A tryptophan, with a broad indole ring that can both stack and donate a hydrogen bond, sits in a loop of our target, an ASCH domain-containing protein from Hyphomicrobiales. The binder is a 64-residue minibinder.

Target sequence: MKALTIWQPWATLIMAGVKPYEFRGWPAPVAIRGQRIAIHAGTRPVKKAEIADLIIRLRSAEAWSTALKPEALAMLERWHSNPLALPLASILGTAVLGDPKRAFEIVAEFGARLNDSDRDEHSNWAWPLTDIVPLEPIQPAKGLQGFWDWRA

Starting binder: MTVEEVFELARKYGSAGLREYVIAEKGLKVADAEPTDEDFERFASRMSEDELADFVADMEFFSQ

Folding the sequences together gives this model.
């Protein structure tokens, strides 16, 4: 199975179903579109400041810029108090990677009402992640950058 | 890996991603799109070194 390495807290937000898109500056490679992939939490330590920034943005008029569902706020508040609760270097579960969309096409799903988002989003691609299946227990894996082959 | 090494690899392997970027940016049909060097510089200039390295890793992985 192919795995995609994602930094925390984003990998767990995907598995919780509150982050429906992975954002990249390029569209998902054609070969992976429509396939089930493993979601791998990378080895990078979680910074409380990064969690705090997401909390501030979710509480503000710019909540849409997080591309997170509102339910993410309570989760992030818990992790801000305890960042070690977020697993690192592990396969967390699987998801289906859909056809890529331009980020401006999906902004309205997060409550955006203005045109001021189009400047940054012209270069950004949204990779849909659906059919989330958590792995219990999670599987330790150091992983590699980007896509890599995971032995399931 | 240096930033320049990442740019050289991204240019070598990035044509598919650049092609879709150009199609979306310029409104060209998929079959007619041909990225220029300027299109690549615009595409690459918006990414950090880590993001460019992820792009190159993805292109290498799927080109094999």
């Amino acid at each position: 199975m192919k795995a995609l390495t994602i930094w925390q807290p984003w990998a767990t937000l995907i598995m919780a179903g509150v982050k429906p898109y992975e954002f990249r500056g390029w569209p998902a490679p054609v070969a992976i579109r429509g396939q089930r992939i493993a979601i791998h939490a990378g080895t990078r330590p979680v910074k409380k400041a990064e969690i705090a920034d997401l909390i501030i943005r979710l509480r503000s008029a710019e909540a849409w810029s997080t591309a997170l569902k509102p339910e993410a706020l309570a989760m992030l508040e818990r992790w801000h108090s305890n960042p070690l609760a977020l697993p690192l270097a592990s396969i967390l579960g699987t998801a289906v990677l859909g056809d890529p969309k331009r980020a401006f096409e999906i902004v309205a799903e997060f409550g955006a009402r203005l045109n001021d988002s189009d400047r940054d989003e012209h270069s950004n691609w949204a990779w849909p992640l659906t059919d989330i299946v958590p792995l219990e227990p999670i599987q330790p894996a150091k992983g590699l950058q980007g896509f890599w082959d995971w032995r399931a | 890996m240096t930033v320049e090494e990442v740019f050289e690899l991204a240019r070598k392997y990035g044509s598919a991603g650049l092609r879709e970027y150009v199609i979306a940016e310029k409104g060209l049909k998929v079959a007619d799109a041909e990225p220029t060097d300027e299109d690549f510089e615009r595409f690459a200039s918006r990414m950090s070194e880590d993001e460019l390295a992820d792009f190159v890793a993805d292109m290498e992985f799927f080109s094999q």

All structures and outcomes here are computed, with no affinity measurements behind them. Each step mutates the parent, the best design so far, and is compared with it.

## Step 1: position 62

Q: What happens when the binder's Phe62 changes to Tyr?

A: The variant scores below the parent. Tyrosine adds a hydroxyl to a ring in the binder's tail, but neither design docks reliably, so contacts cannot explain the drop.

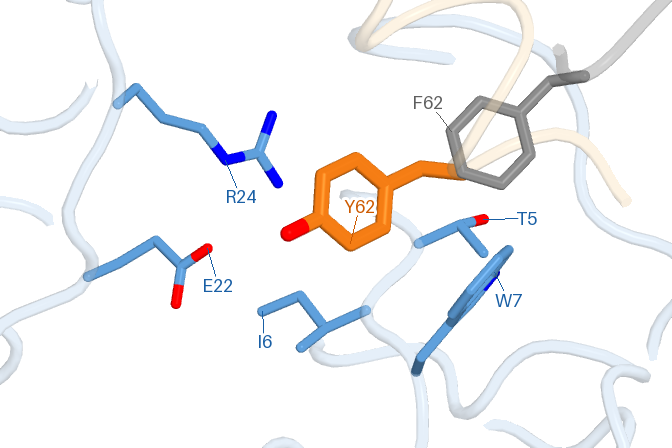
Phe62 to Tyr near target Trp7 and Arg24, with the parent overlaid on the new pose; old side chains are gray, new ones orange and target residues blue. The close-ups each come from a single predicted structure, whose polar contacts are dashed; the text counts only contacts that most of the models share.

## Step 2: positions 17, 43 and 62

Q: How do Gly17 to Trp, Phe43 to Ile and Phe62 to Ile fare together?

A: They are predicted to weaken binding. The first helix gains a bulky ring while two other positions lose theirs. The docking stays uncertain, and no single mutation can be blamed.

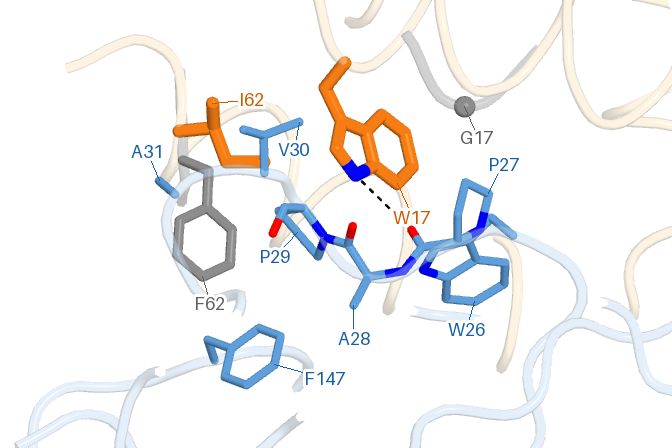
Phe62 to Ile and Gly17 to Trp, with target Trp26, Pro29 and Phe147.

## Step 3: position 57

Q: What about Ala57 to Val, in the third helix?

A: It is inferior by the score. Branched valine generally suits helices less than alanine does, although without a dependable pose that explanation is a guess.

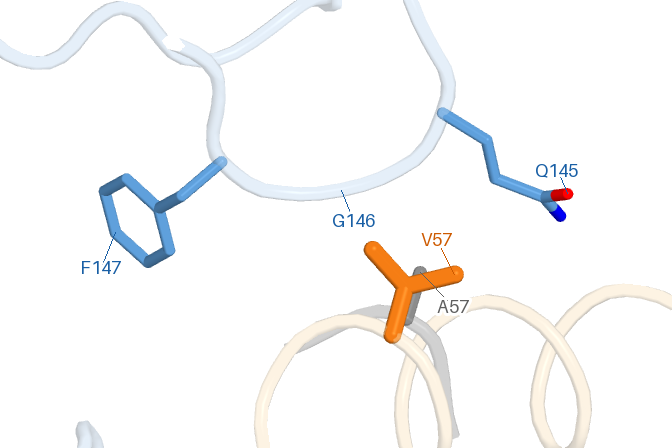
Ala57 to Val, with target Gln145, Gly146 and Phe147.

## Step 4: position 62

Q: What does Phe62 to Met do?

A: This mutation is predicted to diminish binding. A flexible hydrophobic chain replaces the ring, and the binder still has no settled placement.

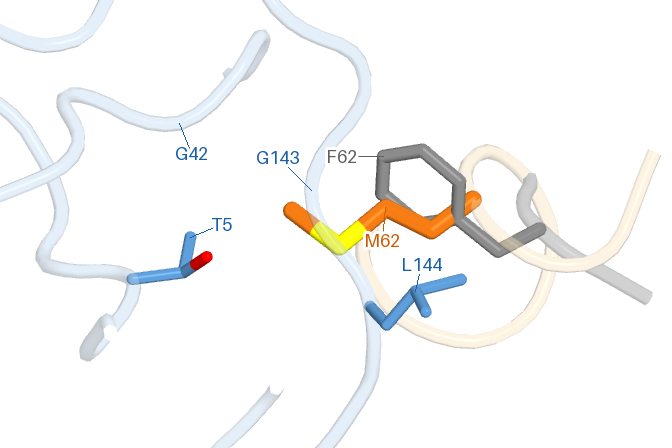
Phe62 to Met near target Thr5 and Leu144, with the parent overlaid on the new pose.

## Step 5: positions 21, 50 and 58

Q: What comes of Tyr21 to Lys, Asp50 to Leu and Asp58 to Glu?

A: The trio scores below the parent. It makes the binder less negative and lengthens one acid, but yields no trustworthy contacts to interpret.

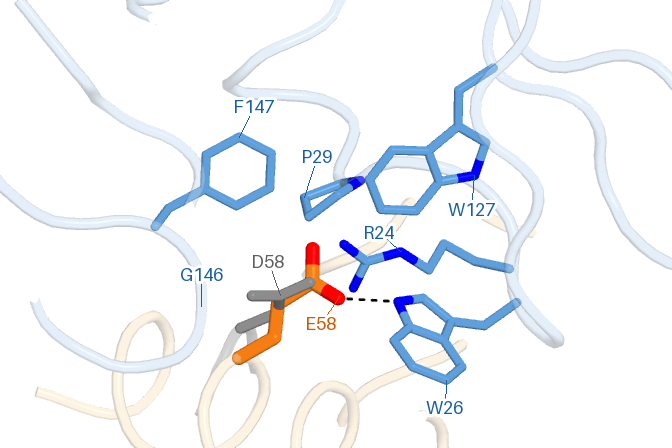
Asp58 to Glu, with target Arg24, Trp26 and Trp127.

## Step 6: positions 46, 55 and 58

Q: How does the binder respond to Arg46 to Gln, Phe55 to Met and Asp58 to Leu?

A: Predicted binding weakens. Two charges and a ring go at once, and the unresolved docking leaves the cause open.

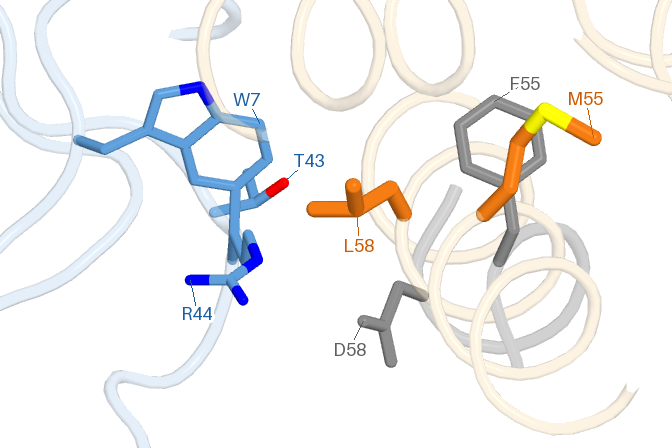
Asp58 to Leu and Phe55 to Met near target Trp7 and Arg44, with the parent overlaid on the new pose.

## Step 7: position 43

Q: What is the effect of Phe43 to Tyr, in the second helix?

A: By the score, tyrosine is inferior. The ring becomes more polar, but neither version is placed well enough to show why that matters.

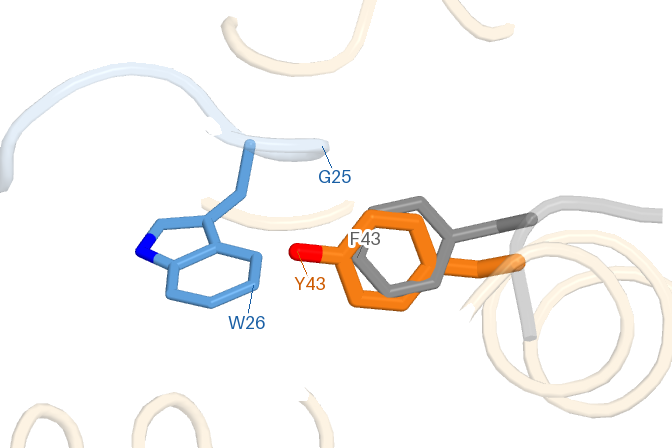
Phe43 to Tyr, with target Gly25 and Trp26.

## Step 8: positions 50 and 61

Q: And Asp50 to Glu with Phe61 to Gly?

A: The pair is predicted to diminish binding. Glycine removes a ring and may loosen the tail, though the pose remains too doubtful to tell. The starting design is still the parent.

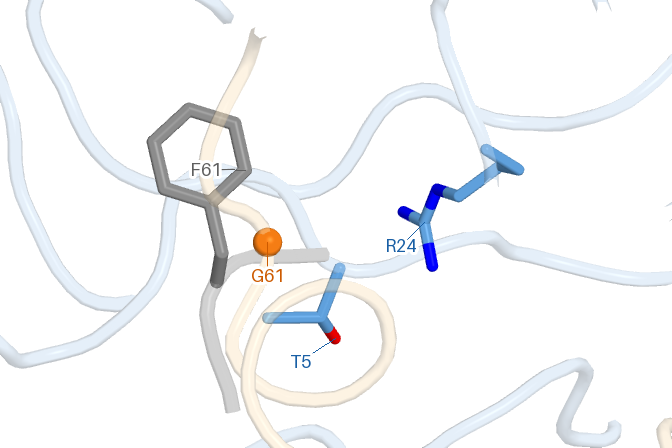
Phe61 to Gly near target Thr5 and Arg24, with the parent overlaid on the new pose.

## Step 9: positions 14, 51 and 54

Q: What follows from Gly14 to Phe, Glu51 to Asp and Asp54 to Gln?

A: The variant scores far above the parent, and all three mutations carry forward. A credible pose now emerges. In the third helix, Gln54 lies against the target's Trp26 and hydrogen-bonds to its Gln145, while Asp51 grazes Trp26. Phe14, in the first helix, has no lasting target contact.

A longer, neutral amide plausibly suits the neighboring indole better than aspartate does, and replacing glycine might steady the first helix. The credit belongs to the group, since none is tested alone.

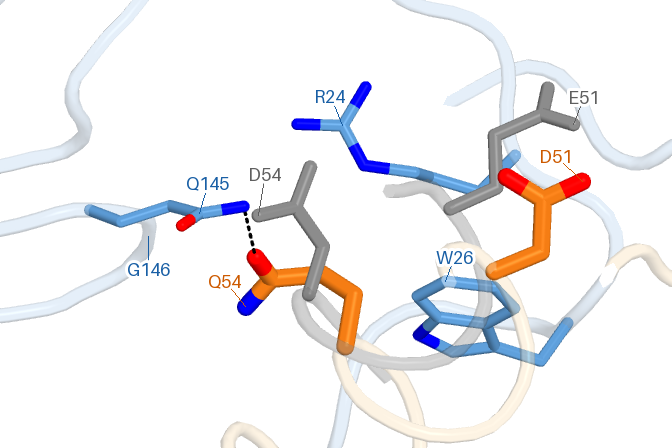
Asp54 to Gln and Glu51 to Asp, with target Trp26 and Gln145.

## Step 10: positions 25, 58 and 62

Q: Where do Glu25 to Asn, Asp58 to Gln and Phe62 to Leu lead?

A: They are predicted to weaken binding greatly. In the parent, Glu25 brushes target Arg102 and Ser123, while Asp58 hydrogen-bonds to Trp26 and rests on Phe147. The binder's Phe62 covers a hydrophobic patch formed by target Pro29, Ala31, Ile32 and Phe147. With both acids and the ring replaced, the docking becomes unreliable, and any of the three could be responsible.

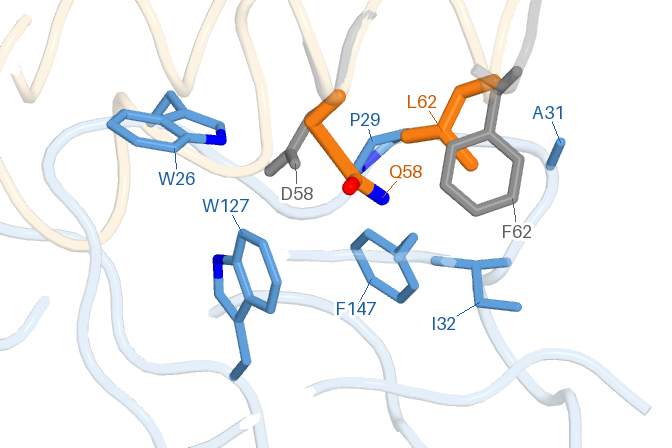
Phe62 to Leu and Asp58 to Gln, overlaid on the parent's pose, with target Trp26, Pro29, Ile32 and Phe147.

## Step 11: position 55

Q: How does Phe55 to Leu compare?

A: It scores far below the parent. Phe55 presses against the target's Trp26 from the third helix, whereas the leucine variant finds no firm pose. Leucine is also hydrophobic, so the ring's size or flat face probably matters.

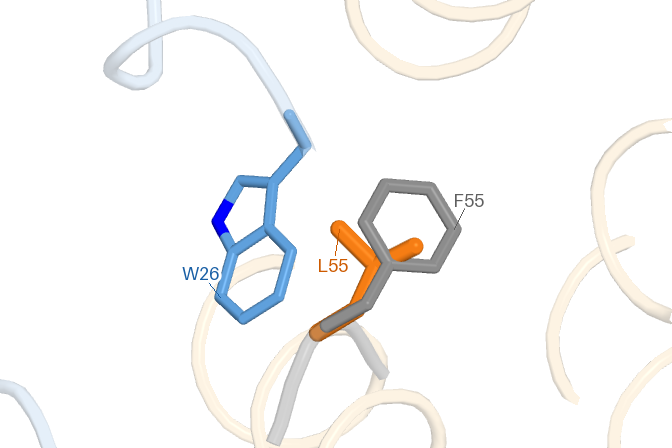
Phe55 to Leu, with target Trp26.

## Step 12: position 58

Q: What does Asp58 to Asn do on its own?

A: Predicted binding diminishes sharply. The parent's aspartate accepts a hydrogen bond from target Trp26 and touches Phe147, and with asparagine the pose is no longer dependable. The two side chains are nearly the same size, which points to the charged carboxylate as the important feature.

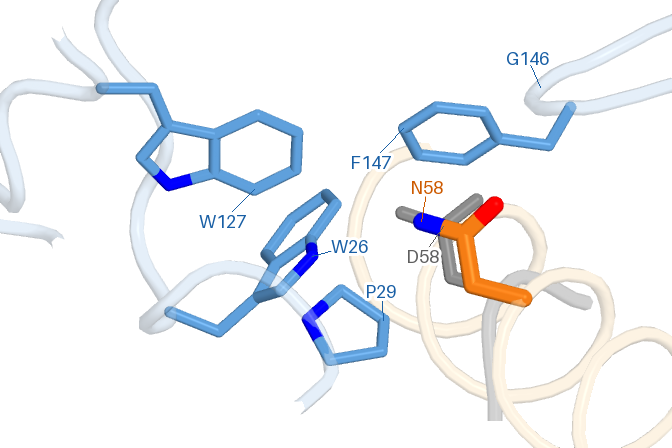
Asp58 to Asn, with target Trp26, Trp127 and Phe147.

## Step 13: position 25

Q: What happens with Glu25 to Gln, in the first helix?

A: The result is far inferior by the score, and the docking turns uncertain. Glu25's faint contacts with target Arg102 and Ser123 hardly explain so large a drop. Longer-range attraction between the acid and the arginine may contribute.

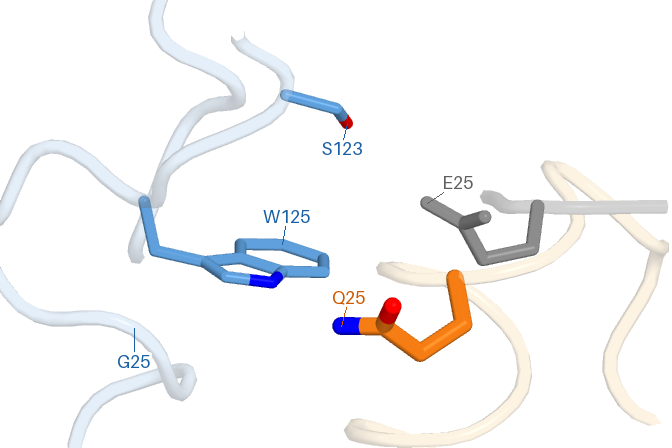
Glu25 to Gln, overlaid on the parent's pose, with target Ser123 and Trp125.

## Step 14: position 47

Q: What is the outcome of Met47 to Arg, in the loop before the third helix?

A: It is predicted to strengthen binding and joins the parent. Methionine lies against target Gly25 and Trp26. Arginine gives up the Trp26 contact but stays on Gly25 and hydrogen-bonds to its backbone. Glycine leaves the main chain accessible, which probably suits a long hydrogen-bond donor. Elsewhere, the binder's Tyr21 takes over from Leu18 in packing against target Pro27.

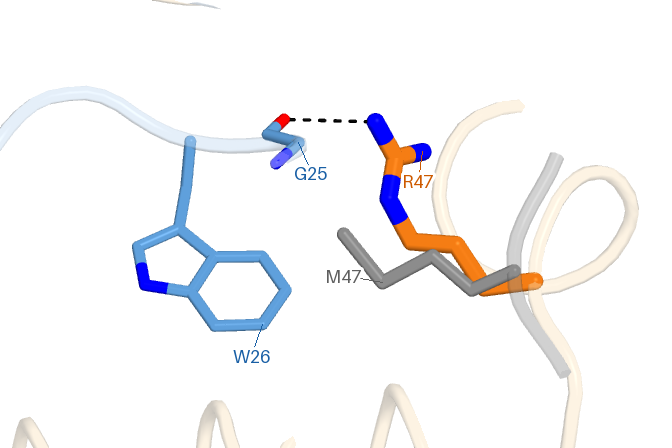
Met47 to Arg, with target Gly25 and Trp26.

## Step 15: positions 18 and 20

Q: How do Leu18 to Asp and Glu20 to Asp perform in the first helix?

A: Together they score far below the parent, with no convincing pose. Leu18 only skims target Trp26, while Glu20 forms a salt bridge with target Arg33. A shorter acid may fall short of that arginine, and a charge at position 18 may disturb the helix. The two effects cannot be separated.

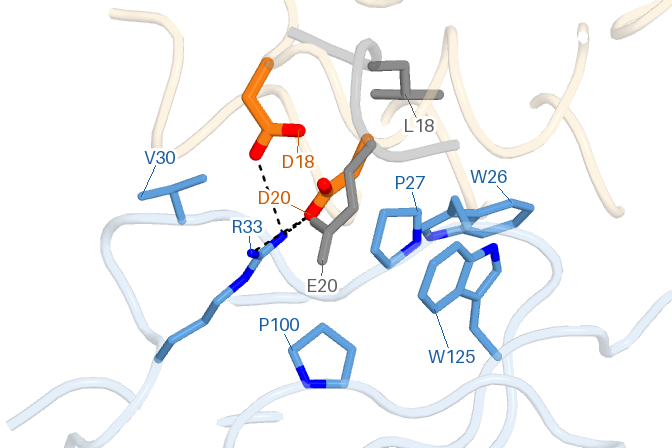
Glu20 to Asp and Leu18 to Asp, with target Trp26, Pro27 and Arg33.

## Step 16: positions 24 and 25

Q: What about Ala24 to Pro with Glu25 to Ile?

A: A large weakening of binding is predicted. The parent's Ala24 nestles against target Arg102 and Trp125, with a backbone hydrogen bond to Arg102, and Glu25 now forms a salt bridge with that arginine. The variant cannot be placed with confidence. Proline may distort the helix, and isoleucine cannot pair with a charge, so either could contribute.

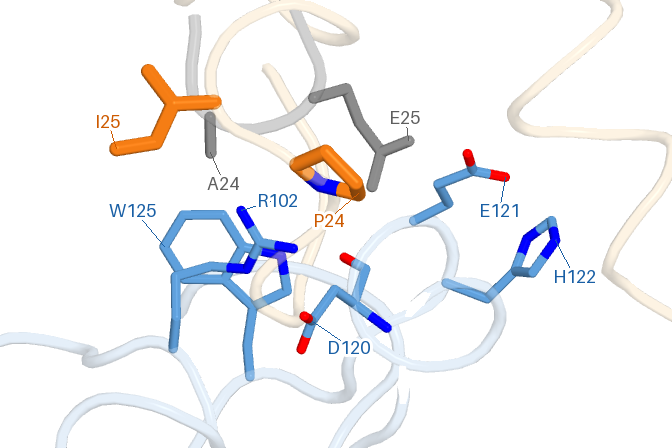
Ala24 to Pro and Glu25 to Ile, overlaid on the parent's pose, with target Arg102 and Trp125.

## Step 17: positions 23 and 61

Q: What results from Ile23 to Ala with Phe61 to Gln?

A: The pair is superior by the score and is kept. Position 23, in the first helix, has no persistent target contact before or after. In the tail, Phe61 lies against target Lys2, Phe147, Trp148 and Asp149, whereas Gln61 retains Phe147 and hydrogen-bonds to Lys2. An amide may suit this partly charged surface better, though neither mutation is tested alone.

The binder's Gln54 and Ala57 also settle against target Gln145, and Ala57 gains a backbone-to-backbone hydrogen bond with Phe147. In exchange, Ala24 loses its hydrogen bond to Arg102, Arg47 its packing on Gly25, and Asp58 its contact with Phe147.

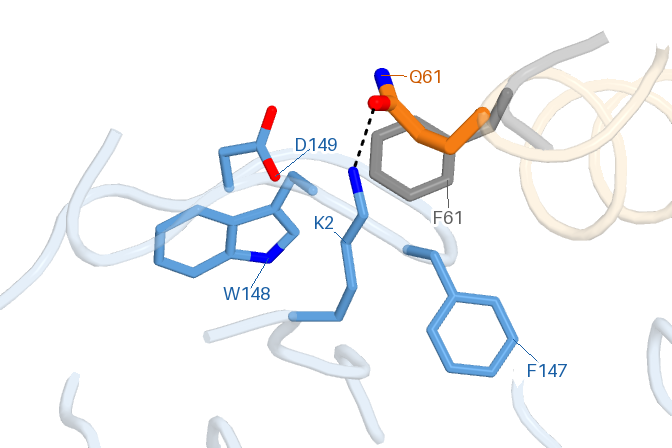
Phe61 to Gln, with target Lys2, Phe147, Trp148 and Asp149.

## Step 18: position 58

Q: What does Asp58 to Tyr bring?

A: It is predicted to diminish binding greatly. In this parent, Asp58 forms a salt bridge with target Arg24, hydrogen-bonds to Trp26 and touches both Trp26 and Trp127. Tyrosine spreads further, reaching Leu4, Gly146 and Phe147 as well, but offers Arg24 only a neutral hydrogen bond.

Meanwhile, the binder's Gln54 loses its Trp26 packing and its hydrogen bond to Gln145, and Ala57 loses its backbone bond to Phe147. As with asparagine, the missing charge is a likely cause, and here the added bulk may also displace the helix.

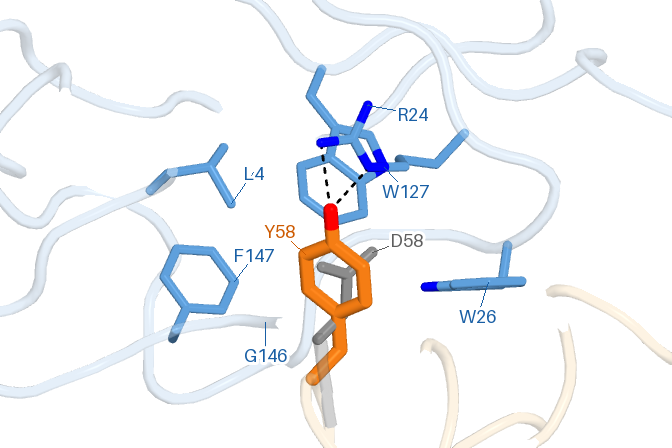
Asp58 to Tyr, with target Arg24, Trp26, Trp127 and Phe147.

## What the target wants

The best design comes from step 17, scores far above the start and has a confidently predicted interface. It carries Gly14 to Phe, Ile23 to Ala, Met47 to Arg, Glu51 to Asp, Asp54 to Gln and Phe61 to Gln.

Final binder: MTVEEVFELARKYFSAGLREYVAAEKGLKVADAEPTDEDFERFASRRSEDDLAQFVADMEQFSQ

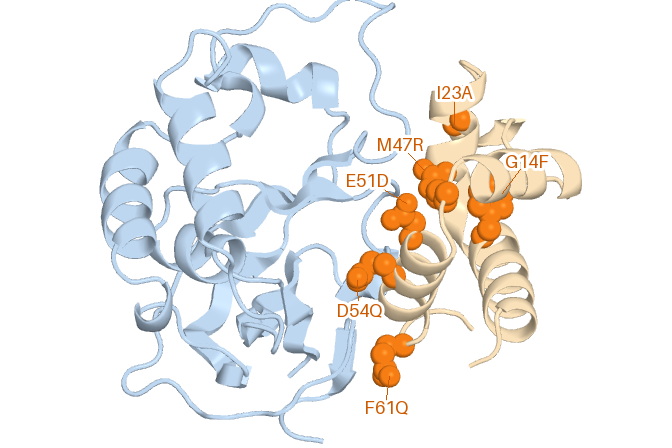
The final complex, with the target pale blue, the binder pale orange and side chains that differ from the start as orange spheres.

The predictions favor surrounding the target's Trp26 with both rings and polar groups. The binder's Phe43 and Phe55 supply the rings, and Gln54 links Trp26 to target Gln145. Position 58 calls for a compact acid that engages Arg24 and Trp26, and position 47 for a long donor that reaches the Gly25 backbone.

The designs that score best also keep the binder's Phe62 and Met59 on the hydrophobic patch around target Pro29, polar Gln61 beside Lys2, and small Ala57 by the Phe147 backbone. Along the first helix, Glu20 pairs with target Arg33, Tyr21 covers Pro27 and Trp125, and Ala24 fits against Arg102. These preferences rest on contacts more than on isolated mutations in a docked binder.

The clearest things to avoid, by these predictions, are neutralizing Asp58, shrinking Phe55 to leucine, and neutralizing Glu25, even though it makes no firm contact in the final model. Extra bulk at position 58 is also disfavored, despite touching more of the target.